# Substitutions in a nanobody designed against BolA

The target was the DNA-binding transcriptional regulator BolA from Alphaproteobacteria.

Target sequence: MNESTIYKKLNDYLSPSFLKVVNESDKHANHKGSPGTGNSHFYVEIQSKELTKISRLDGQRKIFKILEKEMKEGIHALSIKIIY

Starting nanobody, numbered sequentially rather than by an antibody scheme: EVQLVESGGGLVQPGGSLRLSCAASGFTVSNYIMSWVRQAPGKGLEWIGRILLIGIINYNPSLKSLVTISRDNSKNTLYLQMNSLRAEDTATYYCARIPRDDLVISYDSFDYDYWGQGTTVTVSS

Every structure and binding outcome described here was predicted by computation, not measured.

## Trial 1: N to I at position 31

Isoleucine replaced N31 in CDR1, which lay against target L57 and hydrogen-bonded to target R61. The variant ranked lower, so the starting design remained the current lead. No reliable pose emerged, although the loss of an amide able to bond with arginine offered a plausible cause.

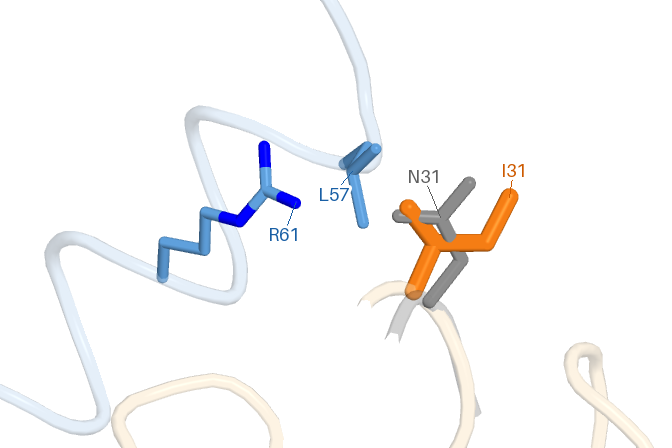
N to I at position 31, with the old side chain in gray, the new one in orange, and target L57 and R61 in blue. The close-ups each come from a single predicted structure, whose polar contacts are dashed; the text follows the consensus of the predictions, so the two can differ.

## Trial 2: I to T at position 105

In CDR3, I105 touched target Q60 and made a backbone hydrogen bond to target S79. Threonine was predicted to be tolerated, with little change in rank, and was not adopted. It only grazed target H76 and A77, and binder D108 stopped packing against that histidine. The isoleucine contacts apparently contributed little in this design.

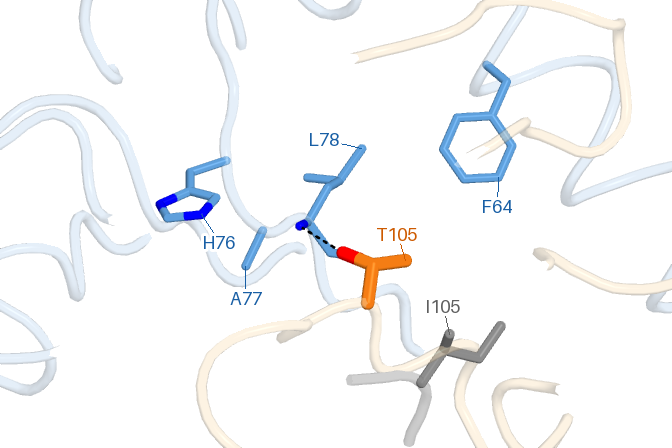
I to T at position 105 near target H76 and A77, with the old binder superimposed on the new pose.

## Trial 3: Y to E at position 107

Y107 in CDR3 rested on target A77 and L78 and hydrogen-bonded to the latter's backbone. With glutamate there, predicted affinity increased greatly, and the variant became the current lead.

E107 packed against target H76 and hydrogen-bonded to it, including backbone to backbone. Binder R100 and D101 gained backbone hydrogen bonds to target Q60 and R56, respectively, while binder I54 lost contact with target K65. Exchanging the bulky ring for a flexible polar group probably let CDR3 settle differently along the target.

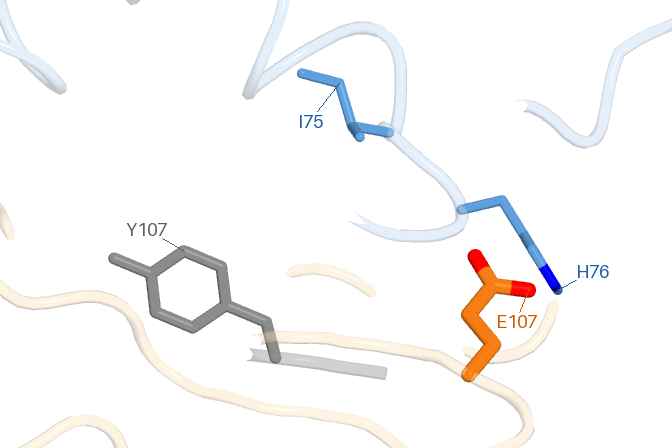
Y to E at position 107 near target I75 and H76, with the old binder overlaid on the new pose.

## Trial 4: D to N at position 108

Binder D108, which packed against and hydrogen-bonded to target H76, was exchanged for its neutral amide. The substitution was predicted to weaken binding and was dropped. N108 made no lasting target contact, and binder E107 lost its backbone pairing with target H76, although binder R50 gained a bond to that backbone. The carboxylate may have helped anchor this end of the loop.

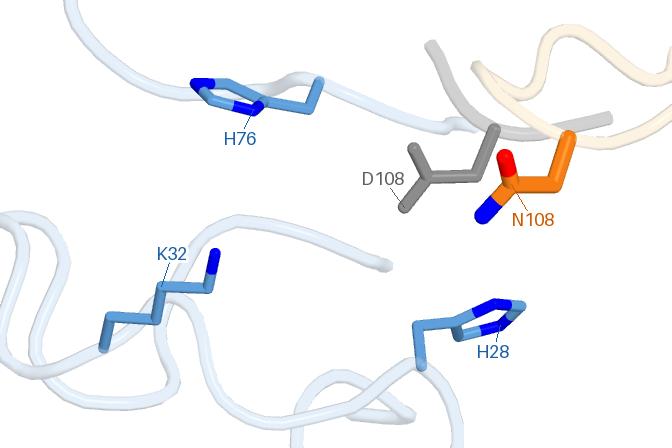
D to N at position 108, shown with target H28, K32 and H76.

## Trial 5: L to I at position 103

In the current lead, L103 of CDR3 sat against target Q60, F64 and I80 and paired with the backbone of I80. Isoleucine came out ahead in the prediction and was carried forward. It kept those contacts, while binder D101 gained a backbone hydrogen bond to target Q60 and binder D102 formed a salt bridge with target R56. Branching at the beta carbon favors an extended backbone, which may have positioned these neighbors better.

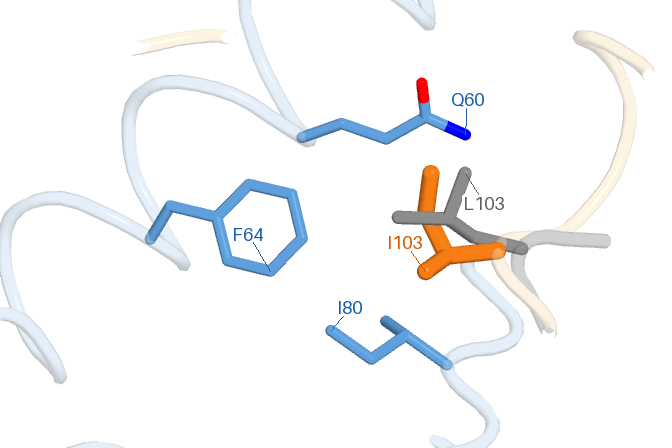
L to I at position 103 beside target Q60, F64 and I80.

## Trial 6: I to V at position 54

I54 in CDR2 contacted the target helix at R61 and F64. Shortening it to valine decreased predicted affinity, so isoleucine stayed. V54 touched the same residues, but target H76 lost its backbone pairing with binder E107 and its hydrogen bond to binder D108. The smaller side chain perhaps seated the nanobody differently, though the local contacts did not explain the result.

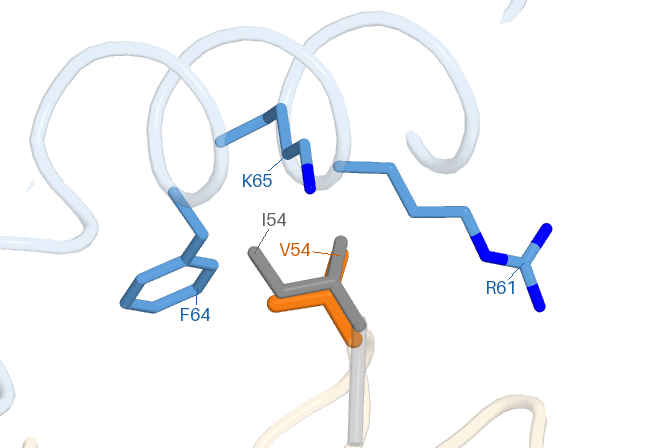
I to V at position 54 with target R61, F64 and K65.

## Trial 7: S to Q at position 106

Glutamine replaced S106, a CDR3 residue lying against target A77. This was predicted to be severely damaging, and the current lead stood. Q106 still touched the alanine, but binder E107 lost its backbone bond to target H76, and binder D108 lost its hydrogen bond there too. Added CDR2 packing did not compensate. The longer side chain may have displaced the adjoining loop residues.

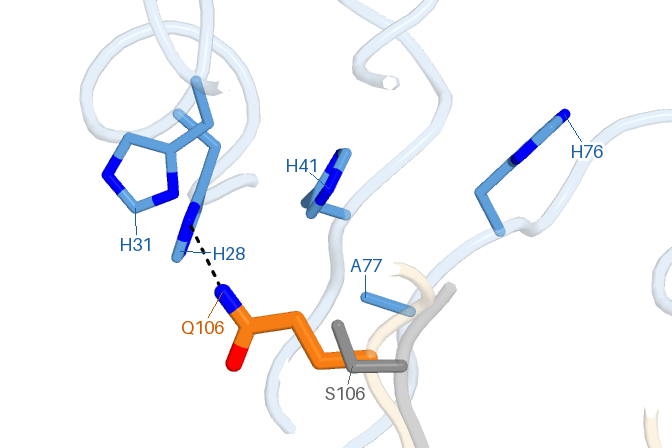
S to Q at position 106 near target H41, H76 and A77.

## Trial 8: I to W at position 54

Binder I54, still against target R61 and F64, was changed to tryptophan. The design ranked far lower and was discarded. Its pose was too uncertain to assign contacts, but the indole may have been too large to fit against the helix.

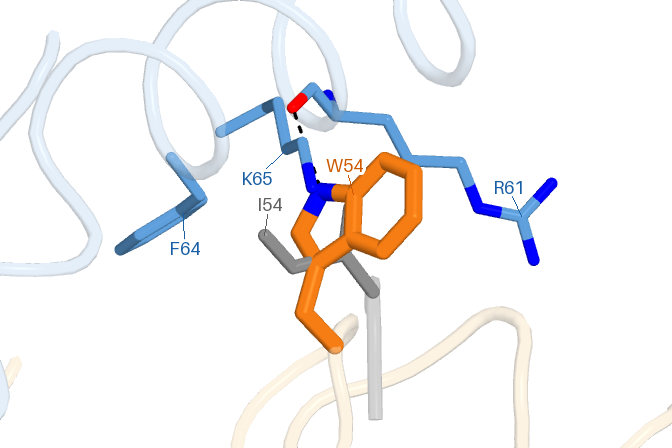
W in place of I at position 54, alongside target R61, F64 and K65.

## Trial 9: I to V at position 56 and V to T at position 104

I56 in CDR2 touched target E68, M71 and K72, whereas V104 in CDR3 only brushed target L78 and S79. Together, the substitutions were predicted to be advantageous, and both entered the current lead.

Binder V56 retained target M71 and K72, and binder T104 hydrogen-bonded to target S79. Binder L52 gained contact with target F64, and binder I54 with target K65 and E68, while binder I103 stopped packing against target I80. The new hydroxyl, a closer CDR2 fit or both could have helped; neither substitution was tried alone.

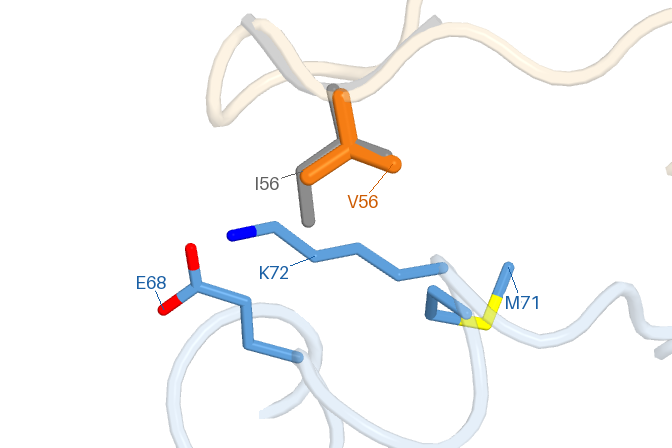
I to V at position 56 beside target E68, M71 and K72.

## Trial 10: D to G at position 102 and S to Y at position 106

Binder D102 formed a salt bridge with target R56 and touched target K81, while binder S106 now scarcely reached target H76 and A77. Predicted affinity decreased sharply with this pair, and neither was kept. G102 made only glancing contacts, and Y106 lay against target H41 and A77. The missing salt bridge, the flexibility of glycine and the bulk of tyrosine were all possible causes that could not be separated.

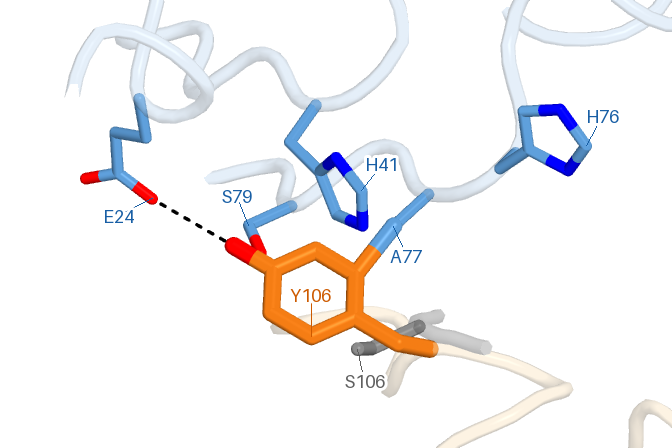
S to Y at position 106 among target residues including H41, H76 and A77.

## Trial 11: I to L at position 105

By this stage, binder I105 packed against target L78 and paired with its backbone. Leucine came out behind in the prediction and was not retained. It preserved the backbone bond but packed against target F64 instead, and binder E107 lost its backbone pairing with target H76. Moving the branch point may have drawn the loop away from its earlier position.

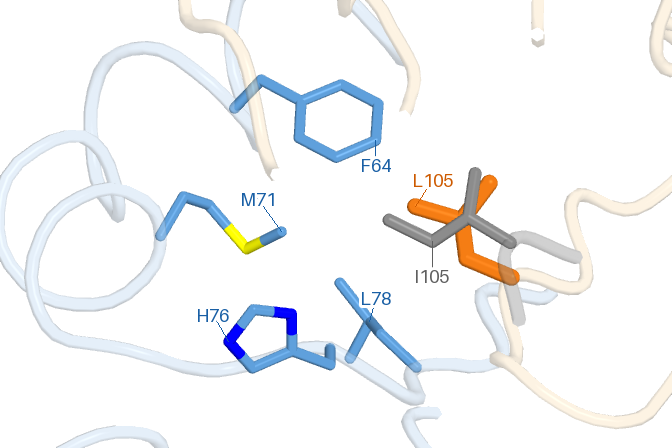
I to L at position 105 with target F64, M71, H76 and L78.

## Trial 12: I to V at position 103

Binder I103 contacted target Q60 and F64 and bonded to the backbone of target I80. Valine was predicted to weaken binding substantially, leaving the current lead unchanged. The local contacts persisted, but binder V56 lost target M71, and the backbone bond between binder E107 and target H76 disappeared. Since valine is also beta-branched, the additional reach of isoleucine probably mattered as well.

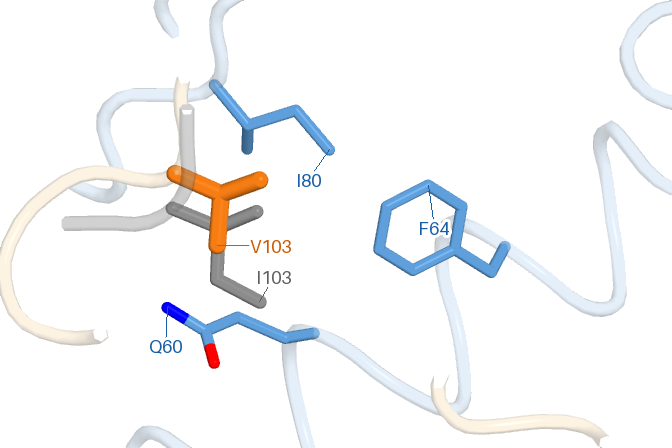
I to V at position 103 near target Q60, F64 and I80.

## Trial 13: I to D at position 54

Aspartate replaced binder I54, which now spanned target R61, F64, K65 and E68. The variant fell far behind in the prediction and was set aside. D54 packed only against target F64 and placed its negative charge near target E68. Repulsion and reduced nonpolar contact were the likely costs.

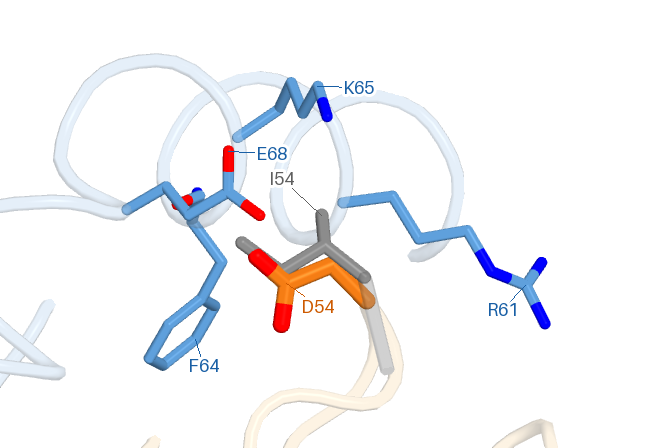
I to D at position 54, shown with target R61, F64, K65 and E68.

## Trial 14: T to L at position 104 and I to M at position 105

Binder T104 hydrogen-bonded to target S79, and binder I105 held target L78 through packing and backbone pairing. The double substitution ranked much lower and was rejected. L104 had no stable target contact, and M105 merely skimmed target H76 and A77. The loop appeared to have lost its hold on the strand, although neither substitution could be blamed individually.

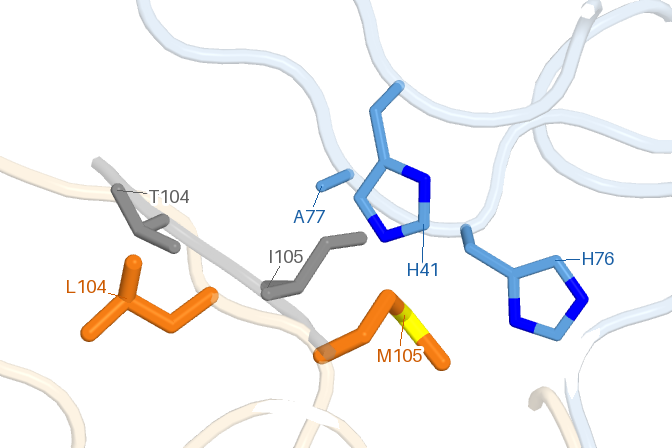
T to L at position 104 and I to M at position 105 near target H41, H76 and A77, with the old binder superimposed on the new pose.

## Trial 15: R to L at position 100

R100 in CDR3 made a backbone hydrogen bond to target Q60. Leucine was predicted to be highly damaging, so arginine remained. L100 kept the bond and added packing against target L57, but binder I54 lost target R61, and binder E107 lost its backbone bond to target H76. Arginine may have supported the loop's shape in a way that a nonpolar residue could not.

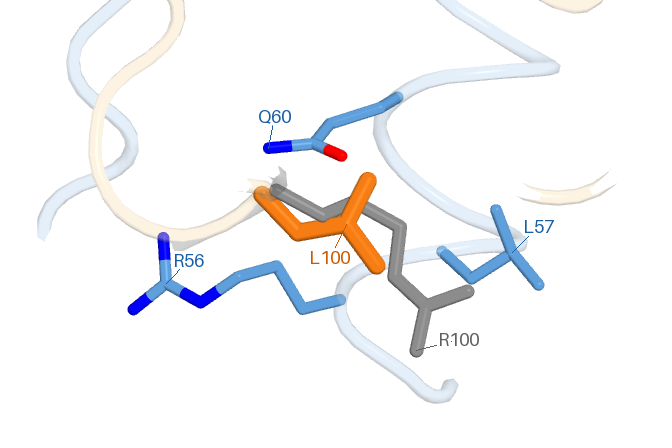
R to L at position 100 beside target R56, L57 and Q60.

## Trial 16: R to E at position 100

Glutamate reversed the charge of binder R100, whose link to the target was its backbone bond to Q60. Predicted affinity decreased steeply, and the current lead was retained. That bond survived, but backbone bonds from binder D101 to target R56 and from binder E107 to target H76 did not. An indirect role for arginine again seemed likely, perhaps in balancing an already acidic loop.

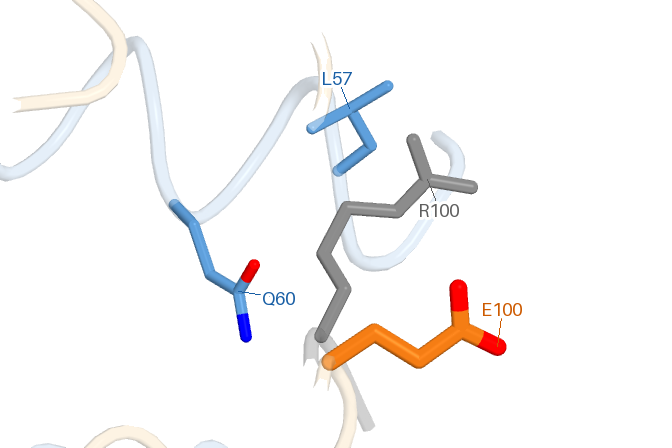
R to E at position 100 with target L57 and Q60.

## Trial 17: I to Y at position 103

Tyrosine replaced binder I103, which lay against target Q60 and F64 and paired with the backbone of target I80. The variant ranked far lower and was not adopted. Y103 maintained these contacts, but binder D101 lost its bond to target R56, and binder D102 and I105 stopped packing against target K81 and L78, respectively. Accommodating the ring probably pushed its neighbors out of place.

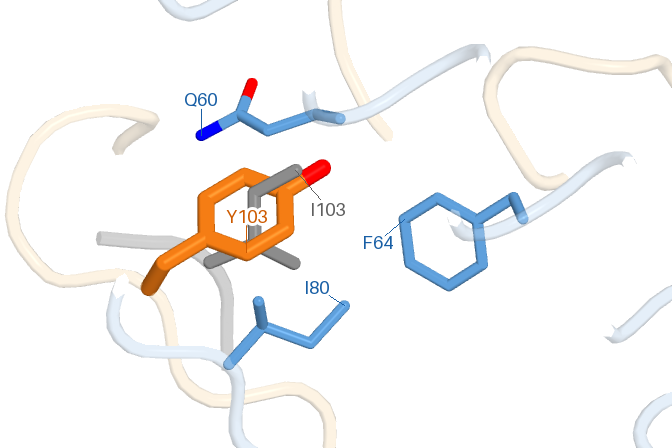
I to Y at position 103 alongside target Q60, F64 and I80.

## The final design and what the predictions favored

The best design came from trial 9 and ranked far higher than the start, with a confidently predicted interface. It carried Y to E at position 107, L to I at position 103, I to V at position 56 and V to T at position 104.

Final sequence: EVQLVESGGGLVQPGGSLRLSCAASGFTVSNYIMSWVRQAPGKGLEWIGRILLIGVINYNPSLKSLVTISRDNSKNTLYLQMNSLRAEDTATYYCARIPRDDITISEDSFDYDYWGQGTTVTVSS

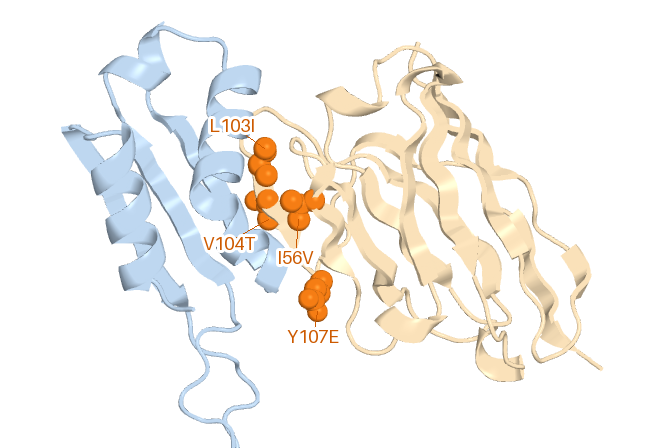
The whole final complex, with the target in pale blue, the binder in pale orange and the substituted side chains as orange spheres.

Against the target's helical face, the predictions favored nonpolar packing around F64, supplied by binder I33, L52, L53, I54 and I103, of which the first three were never varied. Isoleucine ranked above smaller, aromatic or acidic replacements at binder position 54, and above leucine, valine and tyrosine at 103. Nearby, binder N31 was preferred to isoleucine as a polar partner for target R61.

Along target residues H76 to K81, the predictions favored a CDR3 that paired backbone to backbone through I103, I105 and E107. Glutamate was strongly preferred to tyrosine at 107, and the loop fared best with arginine at 100, a small serine at 106 and aspartate at 108. Support for valine at binder position 56, an acid at 102 facing target R56 and a hydroxyl at 104 facing target S79 came only from paired substitutions.

The predictions disfavored bulky residues at binder positions 54, 103 and 106, negative charge beside target E68, and replacement of binder R100. Many lower-ranking variants lost the backbone bond between binder E107 and target H76, even when the substituted residue kept its contacts, suggesting that side chains fared best when they preserved the fit of the whole loop.